Side-chain changes in a minibinder against a Prevotella glutamate ligase domain

The target is a glutamate ligase domain-containing protein from Prevotella.

Target sequence, possibly one domain of the protein: VVDAYNANPSSMAAAIENFRLMSVDNKMAILGDMRELGEATAEEHQKVVDLLVAAGITNVWLVGEDFGKTVTTFKKFKDVEEVKAEITRCQPKNHYILIKGSNGTKLYELPELL

Starting minibinder: QEEEERRRRRRYLMIVRDDDGNTYYYYSYDGKEVFYDSNGEEISKEEFEFLLENEIDELEILLPIN

Computed backbone of the complex, before any changes:
């Protein structure tokens, strides 16, 4: 694996581990669908969910159709517009937030609201 | 208005990557924005926005950062 910062399964796992290791309170993750996984799509998204559970990161928002199909109690959003509506309704406060996903999820639109 | 000012002063890092593996960086700090290409060279806001709209495959953001 050449690169830990691609939004592919290995870069997602690396980002989660780095986030787990941070000595901060109130961690929150907003993760969007990964792309170009073909037949592995369902399995790879479920692996990310399982990694978050194992890492003890429980305040998680999942965004997109593929994460929507995972088995989890994490909060699920259809797209970035639903996330924005939730932020407007109930602004997250005092969190360290990891946002990660494929560019097509448009999660880069979120920092200005947070 | 106070909340908007706090958001404008918020410090964060955005890391984006194209399909070729080139990594680009956006830093927001103290009401300023700076953009870098994969070689660490500063690029314009317009160039970064073009990359984001046309070339970028993946993103990672950490809020807040020091």
């Amino acid at each position: 694996v050449v690169d830990a910062y691609n939004a592919n399964p290995s870069s997602m796992a690396a980002a989660i581990e780095n986030f787990r290791l941070m000595s901060v309170d109130n961690k929150m993750a907003i993760l969007g669908d990964m792309r170009e996984l073909g037949e592995a799509t369902a399995e790879e998204h479920q692996k990310v969910v399982d990694l978050l559970v194992a890492a003890g990161i429980t305040n998680v928002w999942l965004v997109g159709e593929d994460f929507g199909k995972t088995v989890t109690t994490f909060k699920k959003f259809k797209d970035v517009e639903e996330v924005k509506a939730e932020i407007t309704r109930c602004q997250p406060k005092n969190h360290y937030i990891l946002i990660k996903g494929s560019n097509g999820t448009k999660l880069y639109e979120l920092p200005e609201l947070l | 208005q106070e909340e908007e000012e706090r958001r404008r002063r918020r410090r964060y890092l955005m890391i984006v990557r194209d399909d070729d593996g080139n990594t680009y960086y956006y830093y927001s700090y103290d009401g300023k924005e700076v953009f870098y290409d994969s070689n660490g060279e500063e690029i314009s806001k317009e160039e970064f926005e073009f990359l984001l709209e046309n070339e970028i495959d993946e993103l990672e953001i950490l809020l807040p950062i020091n």

All structures and binding outcomes below are computational predictions, and none has been measured.

1. The reading for E58A with L63K is a probable large loss in affinity relative to the starting design. In that design, binder Glu58 hydrogen-bonds to the backbone of target Ala7, and binder Leu63, on the same fourth strand, rests against target Ile97, Pro111 and Leu114. The variant cannot be placed reliably on the target. A charge in that nonpolar patch is a plausible cause, though alanine also removes the hydrogen-bonding group.

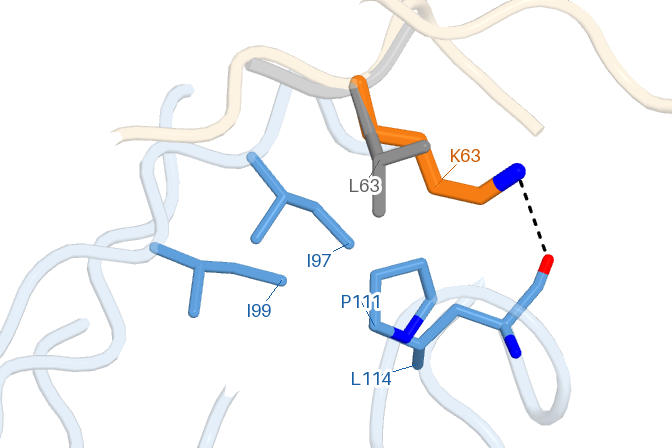
L63K beside target Ile97, Ile99, Pro111 and Leu114, with the old side chain gray, the new one orange and target residues blue. Each close-up shows one of several predicted models, with close polar atoms joined by dashes; only those that persist from model to model count as bonds in the text.

2. With M14Y, G21N and E58K, the predicted interaction suffers greatly, and no dependable complex emerges. Binder Met14, on the first strand, ordinarily meets target Tyr108, whereas binder Gly21 has no lasting contact. A bulkier residue at 14, reversed charge at 58 or lost glycine flexibility could each be responsible. The starting design remains the running best.

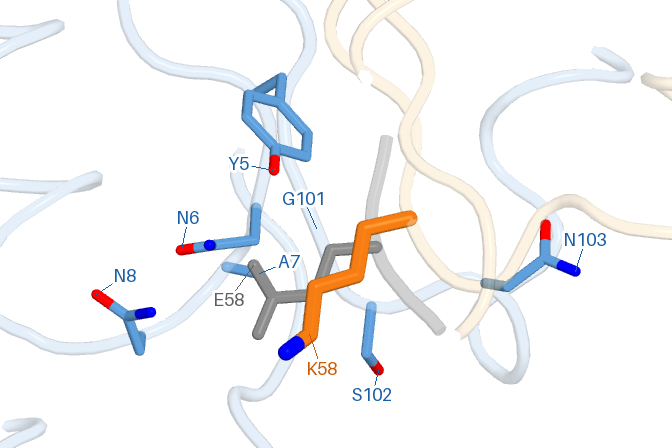
E58K with target Tyr5, Asn6, Ala7, Asn8 and Gly101 to Asn103.

3. R17G and L63Y severely compromise predicted affinity, leaving the binding arrangement uncertain. Glycine cannot supply the salt bridge between binder Arg17 and target Asp3, and it tends to destabilize strands. Tyrosine may also be too large for the nonpolar site of binder Leu63.

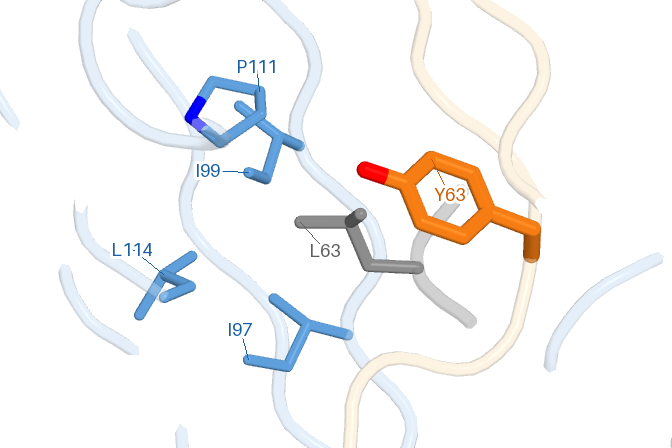
L63Y with target Ile97, Ile99, Pro111 and Leu114.

4. For L59G with E60I, the forecast is a steep loss in affinity, without a trustworthy model of the complex. In the running best, binder Leu59 touches target Ile99, Leu107 and Tyr108 while its backbone pairs with target Gly101, and binder Glu60 forms a salt bridge with target Lys100. The changes remove both a hydrophobic side chain and a complementary charge from the middle of the pairing strand.

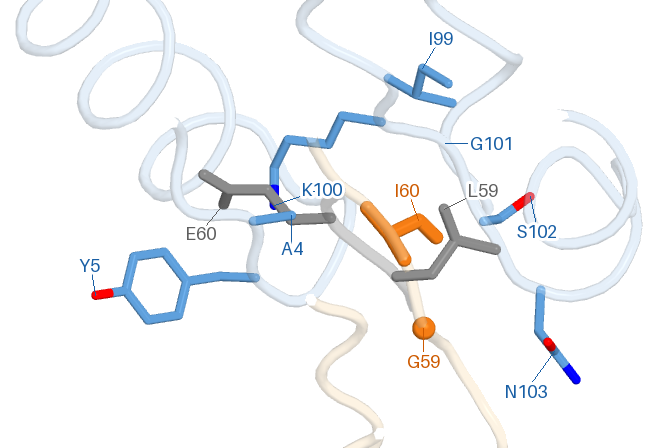
E60I and L59G with target Ala4, Tyr5 and Ile99 to Asn103.

5. The modelled interaction of the R7Y, L52V and D57A variant suffers badly, and its placement is unresolved. All three original residues reach the target: Arg7, in the binder's first helix, meets target Leu113; Leu52, in its second, meets target Tyr108; and Asp57 forms a salt bridge with target Arg35. Valine shortens the reach and alanine removes the charge, but their effects cannot be separated.

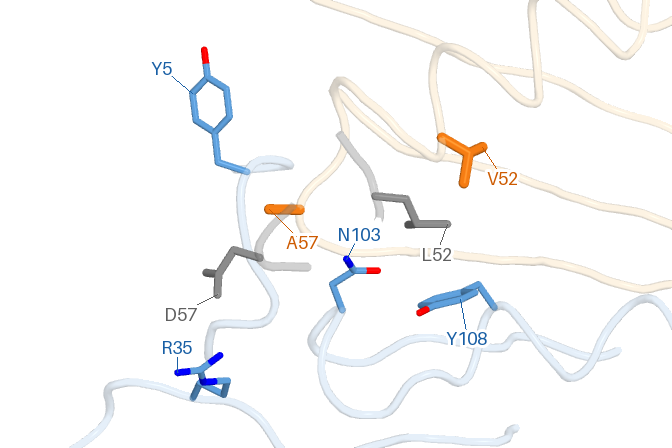
D57A and L52V with target Tyr5, Arg35, Asn103 and Tyr108.

6. I56T with E58R sharply compromises expected affinity, again without a credible complex. Binder Ile56, in the loop before the fourth strand, lies against target Asn103 and hydrogen-bonds to it through the backbone. Threonine offers less nonpolar surface there, while arginine at 58 may be unwelcome near target Lys100.

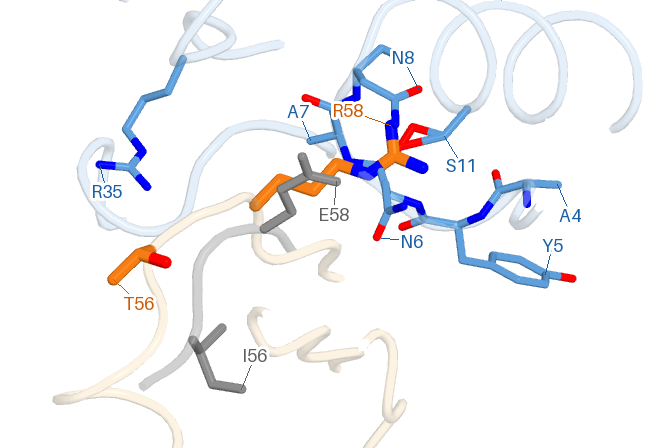
E58R and I56T, with the variant laid onto the earlier design's pose, near target Tyr5, Asn6, Ala7 and Arg35.

7. The estimate for D57W with E58Q is a large loss in affinity, and the complex is too uncertain to interpret. Two adjacent acids disappear from the binder strand. Glutamine can still hydrogen-bond, but tryptophan cannot replace the salt bridge to target Arg35, and its bulk may disturb the backbone pairing with target Asn103.

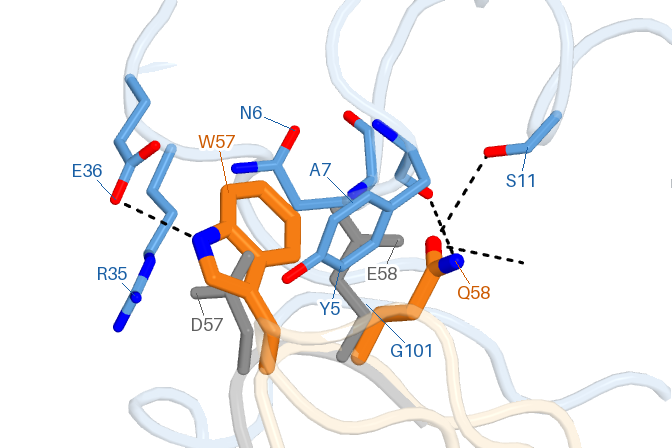
E58Q and D57W with target Asn6, Ala7, Arg35, Glu36 and Gly101.

8. With I15D and D19K, the predicted interaction benefits, and this variant becomes the running best. Binder position 15 has no persistent contact before or after. Binder Asp19, in a loop, formed a salt bridge with target Arg35 but sat close to the like-charged Glu36; lysine engages neither. Relief of that repulsion may contribute. Elsewhere, binder Arg10 gains a hydrogen bond to the backbone of target Pro111, and binder Ile65 pairs with target His95 and touches Pro92, although binder Leu59 loses target Leu107.

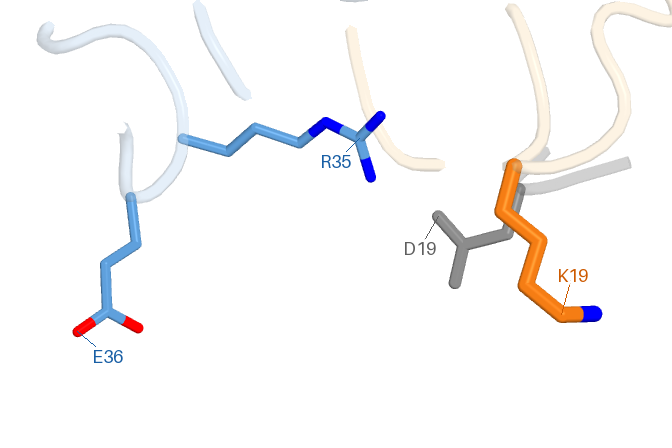
D19K with target Arg35 and Glu36.

9. N22R, K45E and L63I compromise predicted affinity, so the running best stands. Binder positions 22 and 45 stay clear of the target. Binder Ile63 keeps the backbone pairing with target Ile97 and the contact with Pro111, but no longer reaches Leu114. Binder Arg7 and Arg10 also lose hydrogen bonds to the target backbone. Branching nearer the backbone may leave isoleucine less able than leucine to fill this site.

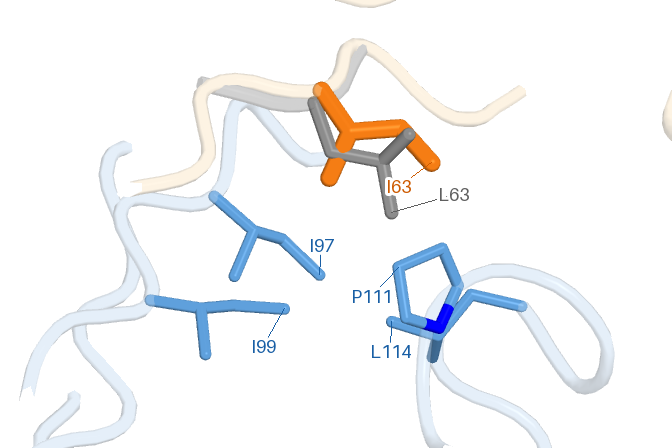
L63I with target Ile97, Ile99, Pro111 and Leu114.

10. The reading for G21M with L59Q is a probable large loss in affinity. Binder Gly21 only grazed target Tyr5, and methionine makes no lasting contact. Binder Gln59 retains the pairing with target Gly101, adds a hydrogen bond to its backbone and still touches Tyr108, but loses Ile99. An extra hydrogen bond may be poor compensation for burying a polar group, although replacing the glycine could also matter.

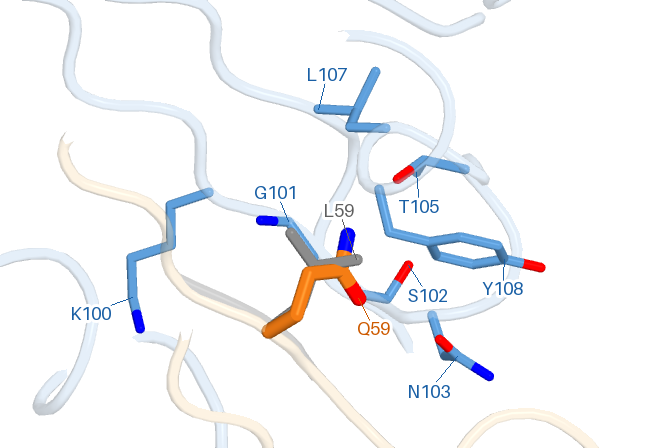
L59Q with target Lys100 to Asn103, Thr105, Leu107 and Tyr108.

11. The computed interaction suffers heavily with G21Y and L63Y, which yield no reliable bound structure. This echoes variant 3, consistent with an aromatic ring fitting poorly where binder Leu63 meets target Pro111 and Leu114. However, each replacement of binder Gly21 has also accompanied a large predicted loss, so either change could be responsible.

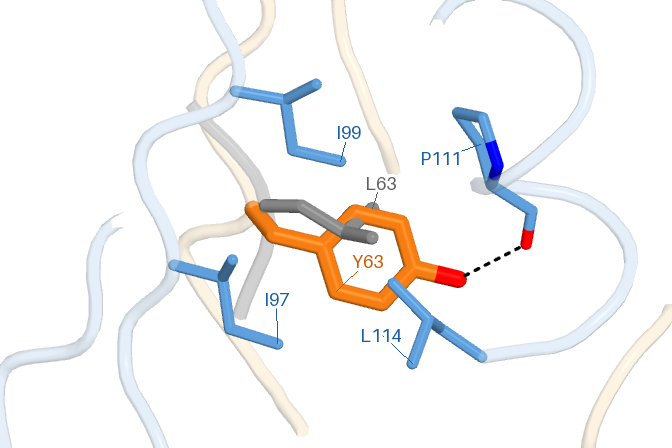
L63Y with target Ile97, Ile99, Pro111 and Leu114.

12. R10V with L59E greatly compromises predicted affinity, and the binder's position becomes uncertain. Valine cannot make the side-chain hydrogen bond from binder Arg10 to the backbone of target Pro111. Glutamate puts a charge where binder Leu59 met target Ile99 and Tyr108, probably a costly place to shed its water.

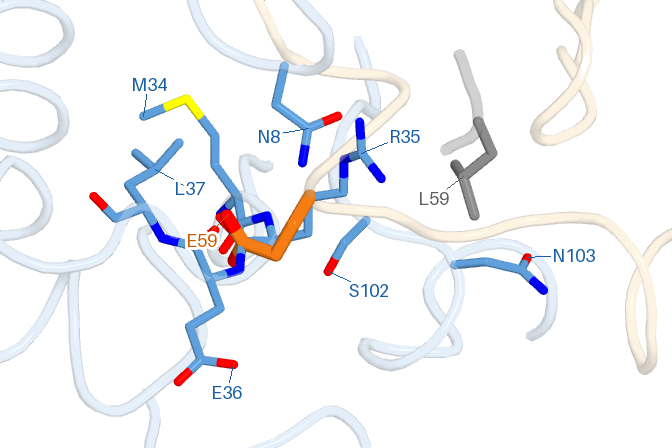
L59E, with the variant laid onto the earlier design's pose, near target Asn8, Arg35, Glu36, Ser102 and Asn103.

13. For L59Y with I65E, the forecast is a loss in affinity. Binder Tyr59 gives up target Ile99 but spreads across Lys100 to Asn103, Leu107 and Tyr108, hydrogen-bonding to Thr105 and the Leu107 backbone. In the binder's terminal loop, Glu65 touches target Asn94 and His95, losing the backbone pairing with His95 and the contacts isoleucine made with Pro92, Ile97 and Leu114. Those losses may outweigh whatever tyrosine adds.

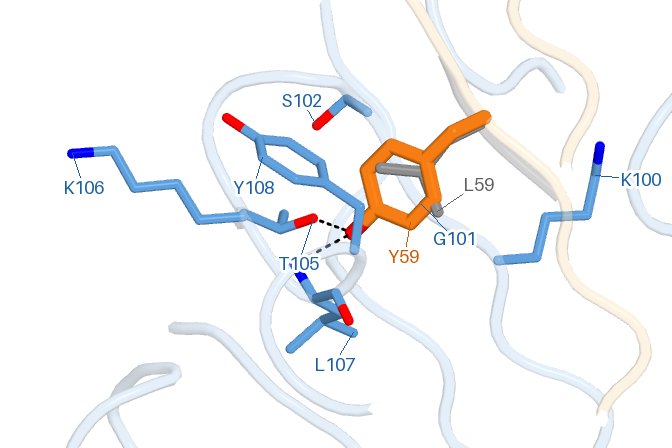
L59Y with target Lys100, Gly101, Ser102 and Thr105 to Tyr108.

14. With E58L and I65Y, the modelled interaction suffers. Binder Glu58 only brushes its target neighbours in the running best, and leucine settles against target Gly101. Binder Tyr65 shifts toward target Asp25, hydrogen-bonding to its backbone, but abandons Pro92, Ile97, Leu114 and the backbone pairing with His95. Binder Asn66 gains hydrogen bonds while Arg10 loses one. The new polar contacts seem not to replace the fit of isoleucine.

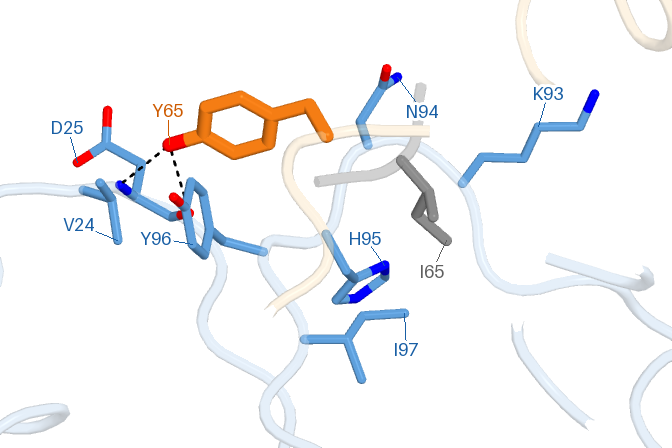
I65Y with target Val24, Asp25 and Lys93 to Ile97.

15. R7E with N66D compromises expected affinity. Binder Arg7 lay along target Leu113 and Leu114 and hydrogen-bonded to the Leu113 backbone; the shorter glutamate, which cannot donate that bond, stays out of contact. Binder position 66 is marginal in either form. Despite small gains along the fourth strand, binder Arg10, Leu62 and Ile65 also lose contacts, suggesting that the arginine helps secure this end of the interface.

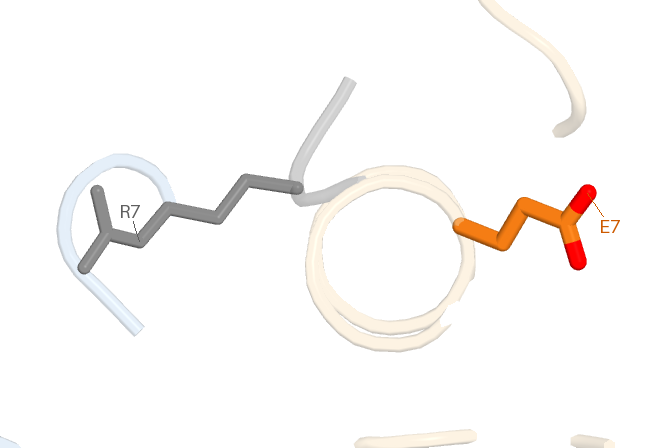
R7E, with the old binder laid onto the new pose and no target residue close enough to draw.

16. The estimate for I56Y, E58D and I65Q is a large loss in affinity. Binder Tyr56 lacks the hydrogen bond and close fit that isoleucine had with target Asn103. Binder Gln65 keeps the pairing with target His95 but loses Pro92, Ile97 and Leu114. Binder Asp58 gains a hydrogen bond to target Ser11 and a salt bridge with Lys100, which apparently cannot offset weaker packing at both ends of the strand.

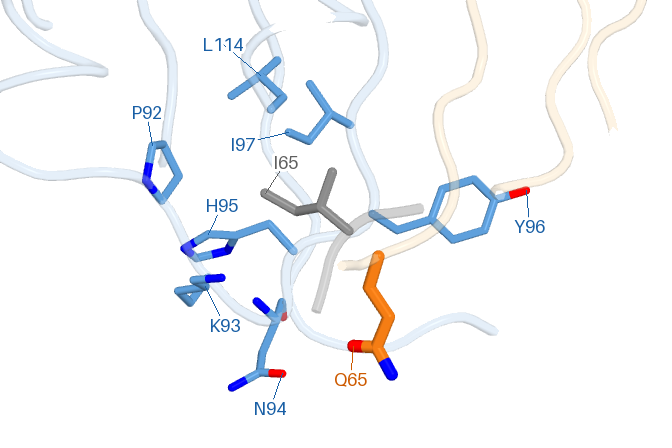
I65Q with target Pro92 to Ile97 and Leu114.

17. The predicted interaction benefits from D15V, N22R and L59I, making this variant the running best. Binder Val15 meets target Asn8 and Pro9, which aspartate did not, and binder Arg17 and Thr23 gain contacts there too. Binder Ile59 preserves the pairing with target Gly101 while trading Ile99 and Tyr108 for Leu107. Binder Arg22 remains away from the target. Valine and isoleucine both suit strands and add no charge, which may help, but no change is isolated.

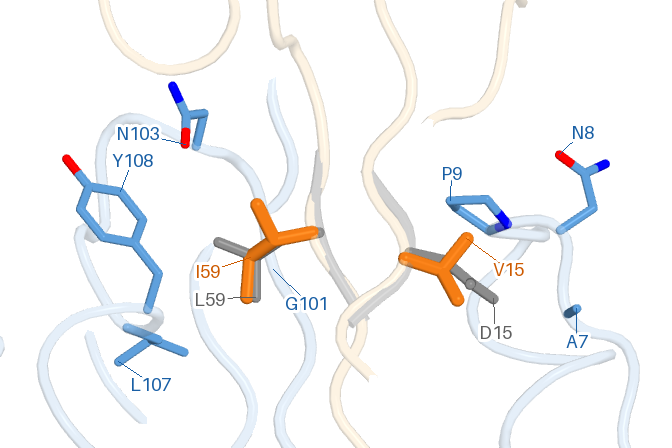
L59I and D15V with target Ala7, Asn8, Pro9, Gly101, Asn103, Leu107 and Tyr108.

18. R17T with Y26K boosts predicted affinity, and both are carried forward. Binder Arg17 touched target Pro9, whereas threonine only skims Asn6, and binder position 26 has no lasting contact in either form. Binder Val15, Tyr25 and Leu62 each lose a contact, so the contacts do not explain the gain. It does suggest that arginine is dispensable at 17.

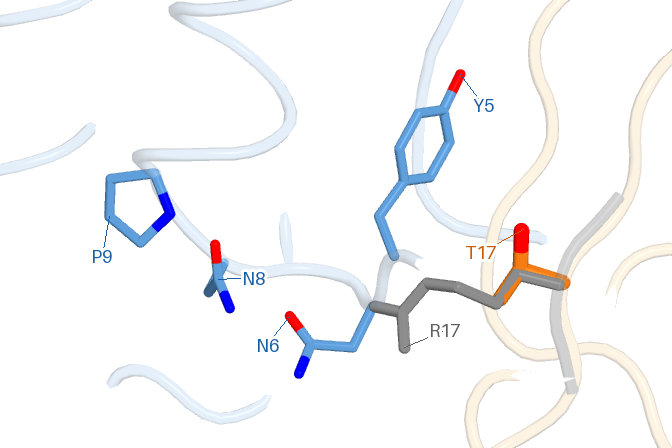
R17T with target Tyr5, Asn6, Asn8 and Pro9.

Variant 18 is the best design overall. It differs from the start by I15V, R17T, D19K, N22R, Y26K and L59I, and is predicted to bind far better, with a confidently modelled interface.

Final sequence: QEEEERRRRRRYLMVVTDKDGRTYYKYSYDGKEVFYDSNGEEISKEEFEFLLENEIDEIEILLPIN

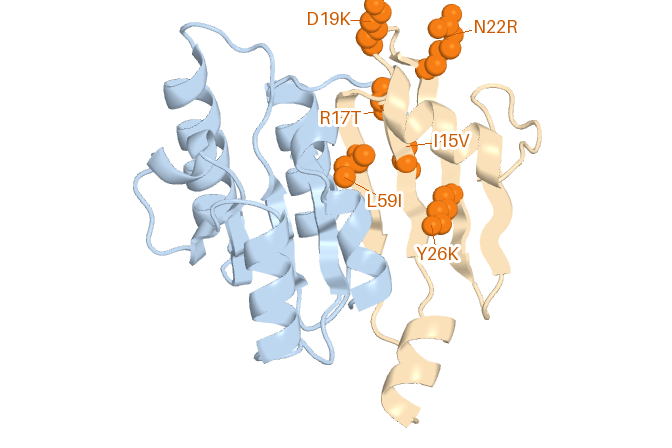
The whole final complex, with the target pale blue, the binder pale orange and side chains that differ from the start as orange spheres.

The predictions favor a binder that pairs a strand with the target's, joining the backbones of binder residues 57, 59, 61 and 63 to target Asn103, Gly101, Ile99 and Ile97. Aliphatic side chains suit this strand: isoleucine or leucine at 59 against target Leu107 and Tyr108, Ile61 against target Ile99 and Pro111, and Leu63 reaching target Leu114. Binder Ile56 and Ile65 flank it, while binder Glu58 and Glu60 complement target Lys100. Around the strand, binder Met14 and Leu52 cover target Tyr108, binder Tyr12 meets target Pro111, and binder Arg7 and Arg10 hold the region around target Leu114.

The predictions disfavor glycine or polar side chains at binder position 59, charge or aromatic bulk at 63, and replacing binder Gly21, Ile56, Asp57, Glu58 or Ile65 with the residues tried. An acid near target Glu36 may also be best avoided, and added hydrogen bonds do not appear to repay lost nonpolar contact. Since every variant combines changes, these preferences remain inferences.